Q: The target is small ribosomal subunit protein bS6 from Chrysiogenaceae, with this sequence: MKKYELMFILKPELDEQQLADYIARVDGIIARYEGTIDKFENWGKKKLAYEIDNKSFGFYYLYHLSCASALIDELERNFKISDEMMRFISLRLDKKALEALSKAEQSKAAAAQAQTAQYAASVSAEEPESEDAEAPAAAQEESEA

The starting minibinder is: NELEAFFLERMQIVDNLDEFRKVLKFMFSLYGLKSLKEARKKFEKIAKKADDKEKLEKRLKVFKKKLKEYEKNQ

The predicted pose of the binder on its target:
């Protein structure tokens, strides 16, 4: 068993059902090859740095897998023939790489907590009488219906 | 750009030249880079904008070393 990181980008014209169906196919292949999904992230729709086939956006997905290389080979084979696929990459992660990623994740979480606390303090200090003024507008709209 | 930071990190993490080559080719296709010189310039700009300059300078040094190894083996 080895650890892999898999990223792929699906075409922007796919709707929610088509995206879900594609992910179900990927998950089915993983299950058939007895792979374990250690991590799954849906990054959503993101702008491409370069226009591909007249498209400026794509749907990004990230997996971490514990599996034999045969699963990765099969996934890549399927990706190469898929009409839904724009780009994909698979990377093997050794123990050192996994430790580096875990350490980076901890550092990002700590920084995010500090920024959130600073933002919350700033908002409380500036505060916001304008938020109270919006309630009357909603009531007026109901009377018109 | 978070995608650029993501792949710069991956280039430093992978020890294998083949995996480094895969990430580099993927970045070329995703960002429209046409040469190794352009790739180096782009990653230098990312390193200058980072909050932790010492960490990103170290990553850039590793990137440049691996890039030289890649060119030598072509």

A: All effects on binding described here are estimated from modelled structures, and none has been tested experimentally.

Q: What happens with D to E at position 15 and F to M at position 26 of the binder?

A: Binder D15 lies in a loop near the like-charged target D94, while F26, in helix 2, rests against target R87, F88 and I89. Predicted affinity is about the same, so the starting design remains the incumbent. The variant cannot be placed confidently, leaving it unclear whether methionine takes over the ring's contacts.

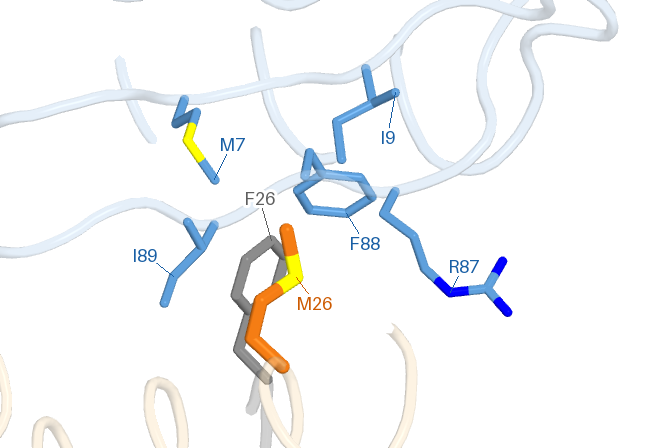
F to M at position 26 near target M7, I9, R87, F88 and I89, with the old side chain gray, the new one orange and target residues blue. These views use one predicted model apiece and draw its polar contacts as dashes; some don't hold up in repeat predictions, and the text doesn't count them.

Q: What about L to A at position 3, F to A at position 6 and E to W at position 9?

A: All are in helix 1. L3 touches target W43 and Y60, F6 touches target M7 and W43, and E9 grazes target L101, A104 and K108. The result is a predicted loss. No reliable pose emerges, but trimming two hydrophobic side chains may remove packing that the tryptophan cannot replace.

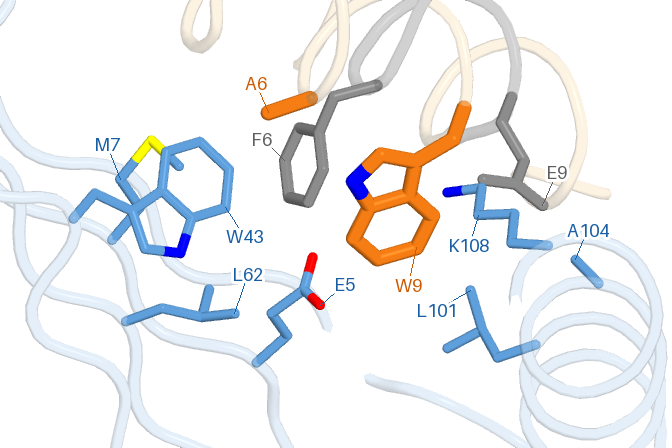
E to W at position 9 and F to A at position 6, laid onto the incumbent's pose near target M7, W43, L101 and A104.

Q: And E to Q at position 2 with Y to F at position 31?

A: Binder E2 forms a salt bridge with target K46, and Y31 leans on target A49. The modelled interface holds about level, and the incumbent stays. Q2 hydrogen-bonds to K46 and F31 still meets A49, suggesting that neither the charge nor the hydroxyl is essential.

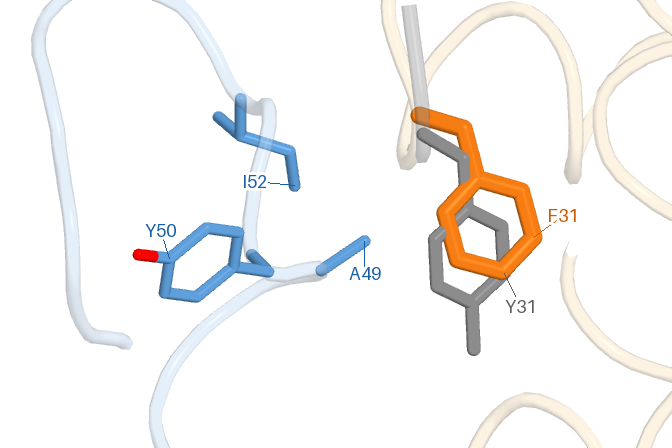
Y to F at position 31 beside target A49, Y50 and I52.

Q: How does the design with F to N at position 7 and F to H at position 26 fare?

A: Binder F7 contacts target M7, and F26 covers the target strand from R87 to I89. Predicted affinity is lower. The binding geometry is uncertain, though both replacements are more polar and plausibly suit this largely hydrophobic surface less well.

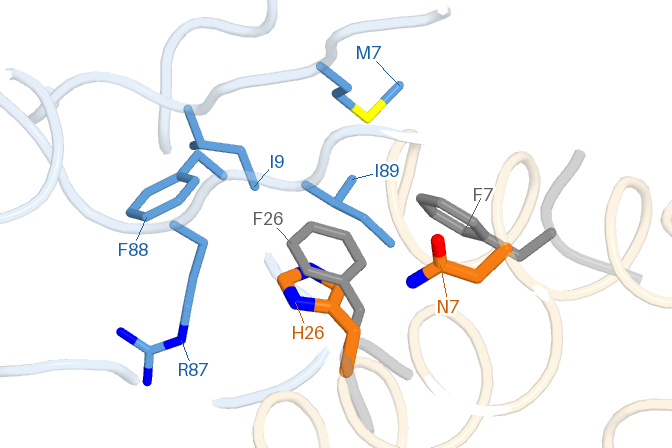
F to H at position 26 and F to N at position 7, overlaid on the incumbent's pose near target M7, I9 and I89.

Q: What does D to E at position 15 do alone?

A: Binder D15 is the loop residue close to target D94. Predicted affinity is essentially unchanged, and the change is not kept. There is no dependable pose, but glutamate retains the negative charge, so any repulsion probably persists.

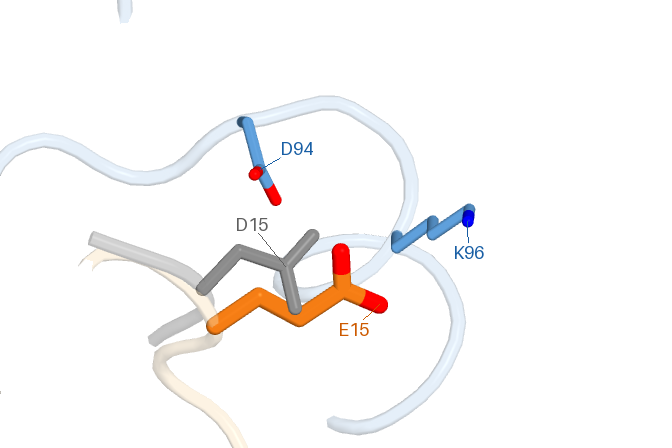
D to E at position 15 near target D94 and K96.

Q: What follows from I to M at position 13, K to Q at position 22 and L to F at position 30?

A: Binder I13 nestles against A97, A100 and L101 of a target helix. K22 hydrogen-bonds to the backbone of target S90, and L30 shares a backbone hydrogen bond with target Y50. The modelled interface deteriorates. With three changes and no trustworthy placement, the cause stays unresolved.

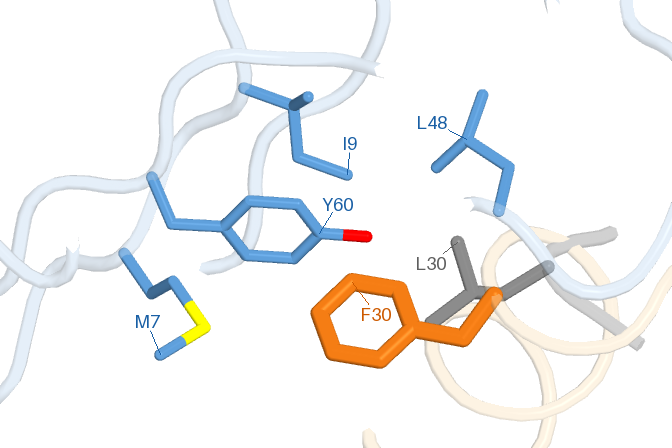
L to F at position 30 near target M7, I9, L48 and Y60.

Q: How about F to M at position 6, E to T at position 19 and F to Y at position 26?

A: Binder F6 sits on target M7 and W43, E19 on target L91, and F26 on target R87 through I89. Together the changes bring a predicted loss. Burying a new hydroxyl at position 26 could be costly, but the pose is uncertain and the other changes may contribute.

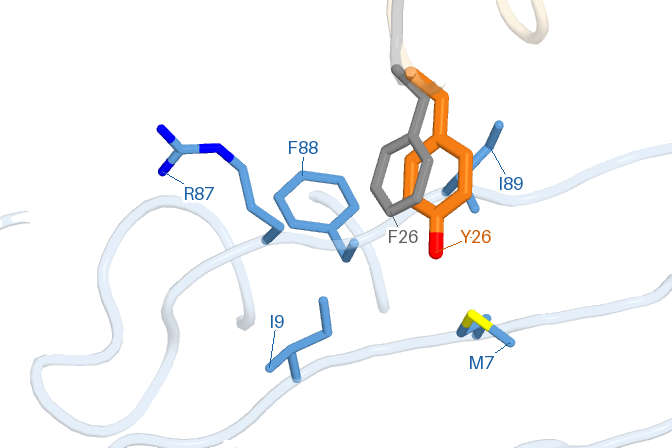
F to Y at position 26, laid onto the incumbent's pose near target M7, I9, R87, F88 and I89.

Q: What does E to M at position 2 do?

A: It removes the helix 1 glutamate that pairs with target K46. Predicted affinity is far higher, and this design becomes the incumbent. M2 lies against target W43, binder F26 gains contact with target M7, and binder S29 gains a backbone hydrogen bond with target Y50. Meanwhile, binder L3 loses its packing against W43 and Y60, and F7 leaves M7. Methionine suits an aromatic face, but these scattered shifts suggest that the benefit may come partly from the binder settling differently.

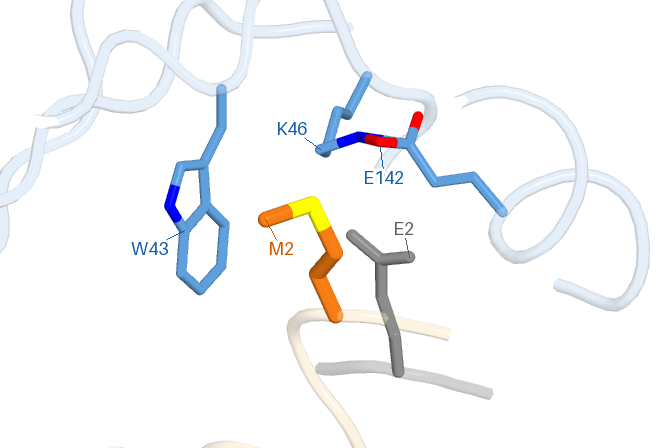
E to M at position 2 near target W43 and K46.

Q: And D to N at position 15 with L to M at position 30?

A: In the incumbent, D15 is still near target D94, and L30, in helix 2, touches target I9 and R87. This is a large predicted gain, and both changes are carried forward. N15 hydrogen-bonds to D94, and M30 adds target I52 and Y60 to leucine's contacts, although binder F26 loses R87. Relieving charge repulsion and filling a hydrophobic patch with a longer, flexible chain could both help, and their shares cannot be separated.

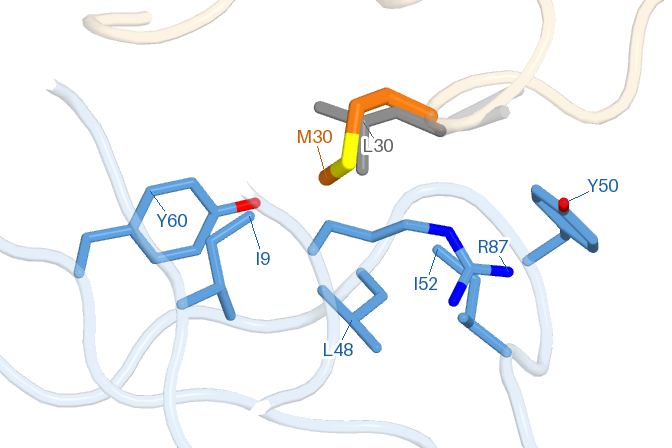
L to M at position 30 among target I9, Y50, I52, Y60 and R87.

Q: What comes of R to T at position 10 and I to K at position 13?

A: Binder R10 makes a salt bridge with target E5 and lies along L91 and L101, while I13 meets target A97, A100 and L101. The modelled interface deteriorates. T10 scarcely reaches E5 and L91. K13 takes over the salt bridge, touches target L93 and L98, and makes a backbone hydrogen bond with D94. Binder L3 and F6 gain contacts too, yet all this apparently fails to replace the original packing.

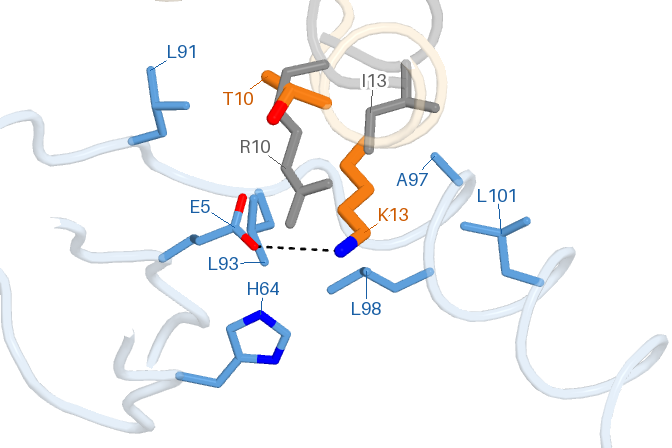
I to K at position 13 and R to T at position 10 near target E5, L91, L93, L98 and L101.

Q: What about N to S at position 1, F to Y at position 6 and I to M at position 46?

A: Binder N1 and I46 have no steady target contact, and F6 now rests on target M7. The modelled interface improves, so all three changes enter the incumbent. Y6 hydrogen-bonds to target E5 and lies against E5, M7 and W43, while binder R10 loses target L91. S1 only skims target P136 to A138, and M46, in helix 3, still has no steady partner. Tyrosine is the likeliest contributor, adding a polar tip to an aromatic ring, though it is not tested alone.

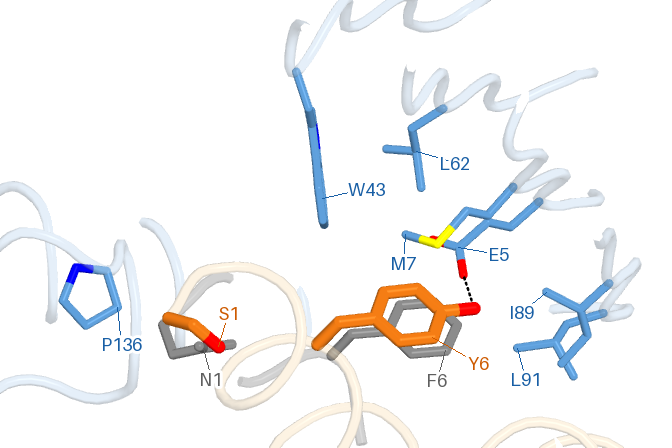
F to Y at position 6 and N to S at position 1, with target E5, M7, W43 and P136.

Q: How does S to D at position 29 fare?

A: Binder S29 hydrogen-bonds to target R87 and has a backbone hydrogen bond with target Y50. There is no clear predicted gain or loss, so serine stays. D29 keeps the Y50 bond and forms a salt bridge with R87, but binder M30 loses target Y60. That loss, or the cost of stripping water from the charges, may offset the new pairing.

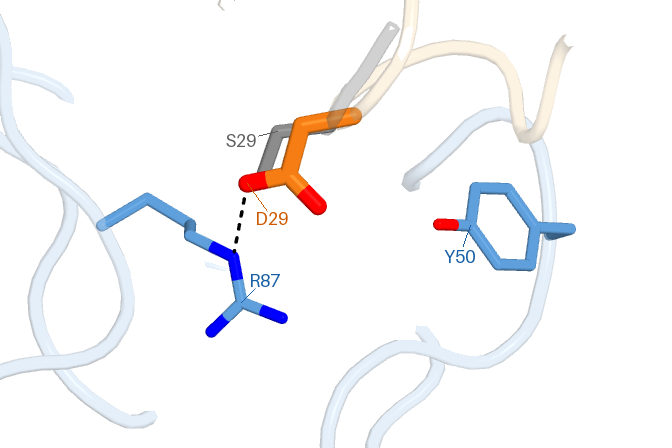
S to D at position 29 beside target Y50 and R87.

Q: And F to Y at position 26 with R to L at position 59?

A: Binder F26 now sits among target M7, I9, F88 and I89, whereas R59, in helix 4, makes no stable target contact. Predicted affinity is far lower, and the variant has no convincing pose. A hydroxyl may be poorly tolerated in that hydrophobic site, although replacing R59 could also disturb the binder itself.

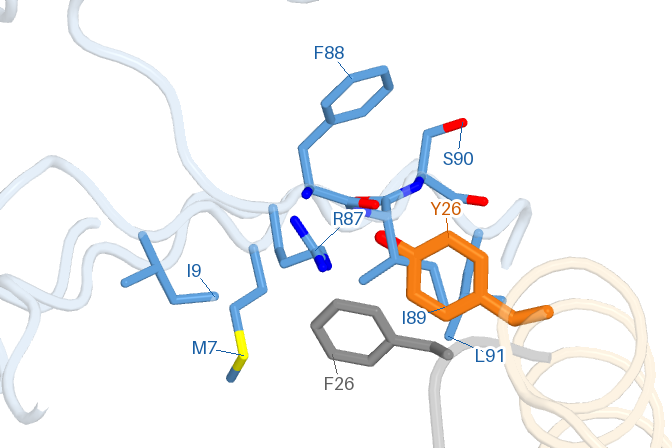
F to Y at position 26, overlaid on the incumbent's pose near target M7, I9, F88 and I89.

Q: What happens with L to Y at position 3 and Y to W at position 31?

A: Binder L3 only brushes target M7, W43 and Y60, and Y31 contacts target A49. The modelled interface deteriorates sharply. Y3 touches A49 and Y60 and hydrogen-bonds to the A49 backbone, while W31 keeps its contact with A49. These contacts do not explain the loss, though two enlarged side chains might crowd the same target loop.

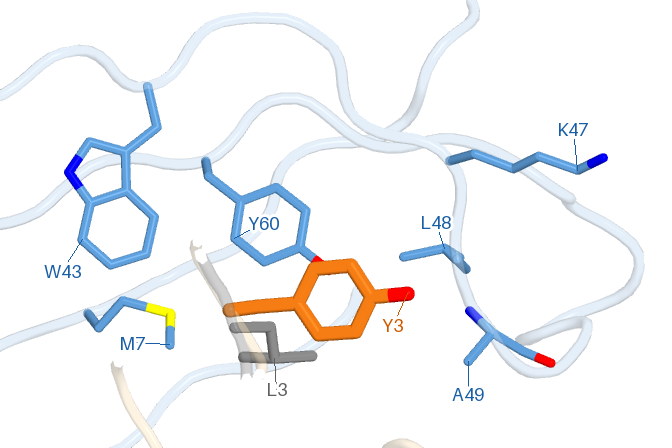
L to Y at position 3 near target M7, W43, A49 and Y60.

Q: What does I to T at position 13 do?

A: Binder I13 fits against the nonpolar face formed by target A97, A100 and L101. This single change causes a large predicted loss. T13 retains only A100, and despite some new contacts elsewhere, binder K22 loses target L91 and S29 loses its bond with target Y50. Threonine is branched like isoleucine, but probably too small and polar to cover this face.

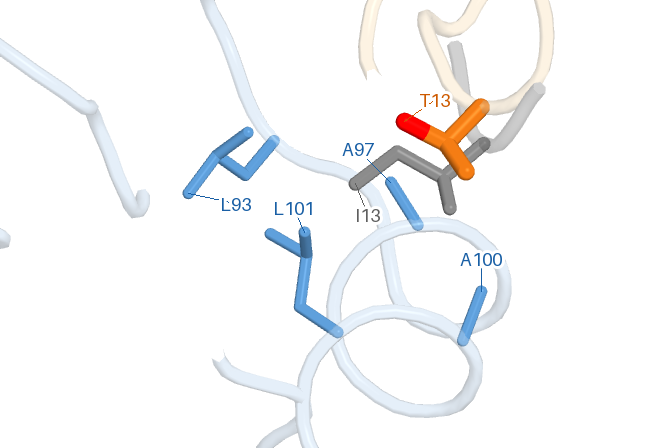
I to T at position 13 near target L93, A97, A100 and L101.

Q: How about F to Q at position 26 and D to N at position 52?

A: Binder F26 engages target M7, I9, F88 and I89, while binder D52 is in a loop without a steady target partner. Predicted affinity is much lower. The new contacts cannot be read with confidence, but exchanging a well-packed ring for a polar amide seems the likelier cause.

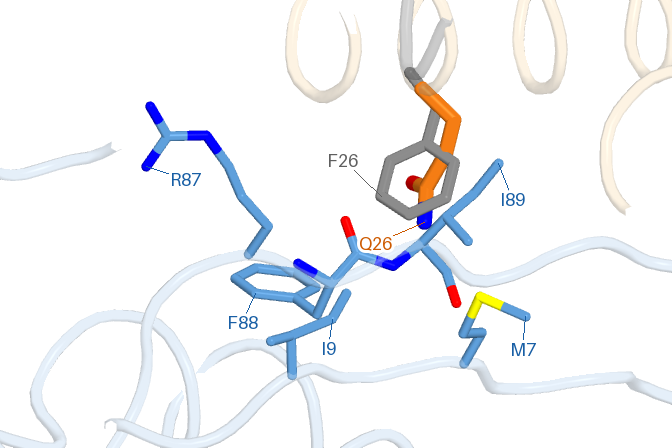
F to Q at position 26, laid onto the incumbent's pose near target M7, I9, F88 and I89.

Q: And E to Q at position 9 with R to E at position 10?

A: Binder E9 just reaches target A104, while R10 pairs with target E5 and touches L101. The predicted loss is large. No pose is reliable, but reversing the charge at position 10 would presumably turn attraction to E5 into repulsion.

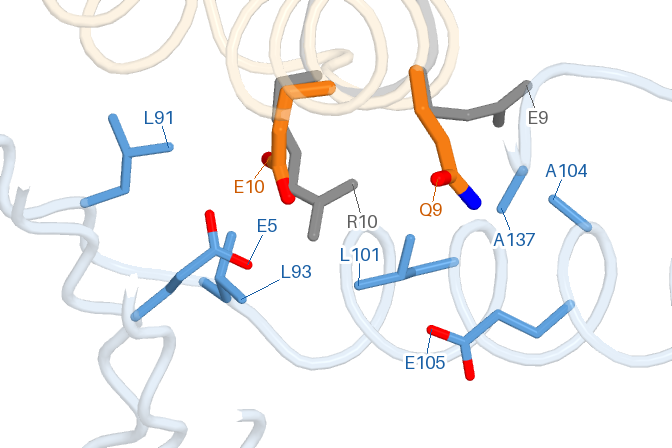
R to E at position 10 and E to Q at position 9, overlaid on the incumbent's pose near target E5, L101 and A104.

Q: What does M to E at position 2 do?

A: It restores the starting residue in place of the methionine resting on target W43. Predicted affinity hardly moves, and the incumbent keeps M2. E2 also lies against W43 and regains the salt bridge with target K46. Methionine's earlier advantage therefore seems to depend on context, perhaps because the later changes now hold the binder in place.

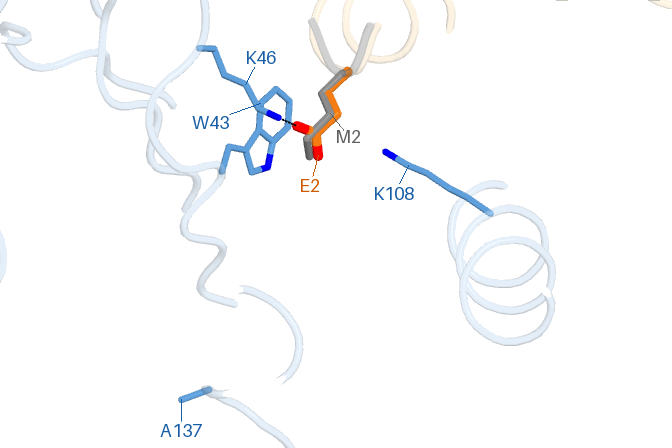
M to E at position 2 near target W43 and K46.

Q: Which design is best overall?

A: The incumbent, whose predicted affinity is far higher than the starting design's. It carries N to S at position 1, E to M at position 2, F to Y at position 6, D to N at position 15, L to M at position 30 and I to M at position 46. Its interface is modelled with confidence, and its sequence is: SMLEAYFLERMQIVNNLDEFRKVLKFMFSMYGLKSLKEARKKFEKMAKKADDKEKLEKRLKVFKKKLKEYEKNQ

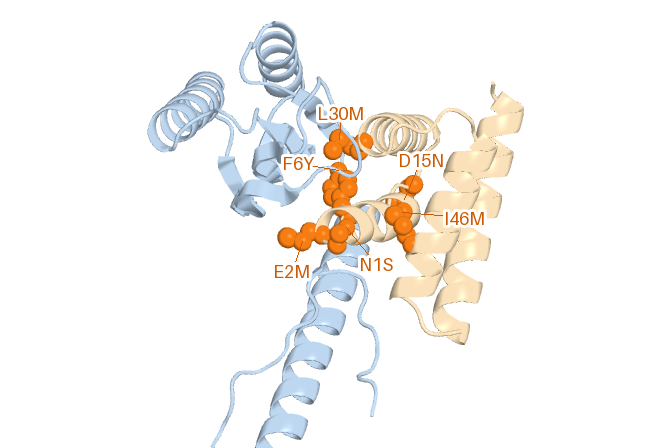
The final complex, with the target pale blue, the binder pale orange and side chains that differ from the start as orange spheres.

Q: What does this target want from a binder?

A: The predictions favor hydrophobic packing from helices 1 and 2, edged with matching polar groups. The clearest case is isoleucine at binder position 13, against target A97, A100 and L101. They also favor phenylalanine at position 26 among target M7, I9, F88 and I89, though methionine appears tolerated in the starting design. Methionine at position 30 extends the packing to target I52 and Y60, while binder E19, K22 and V23 cover target L91.

Around that core, the favored design offers target E5 an arginine at position 10 and a tyrosine at position 6, and gives target D94 a neutral asparagine at position 15, though these preferences rest on combined changes. There is more freedom at position 2 (methionine or glutamate in the final setting), position 29 (serine or aspartate) and, judging from the starting design, position 31 (tyrosine or phenylalanine).

The predictions argue against a small polar residue at position 13. Less directly, they disfavor polar groups at position 26, removing or reversing the charge at position 10, trimming positions 3 and 6 to alanine, and enlarging positions 3 and 31 together.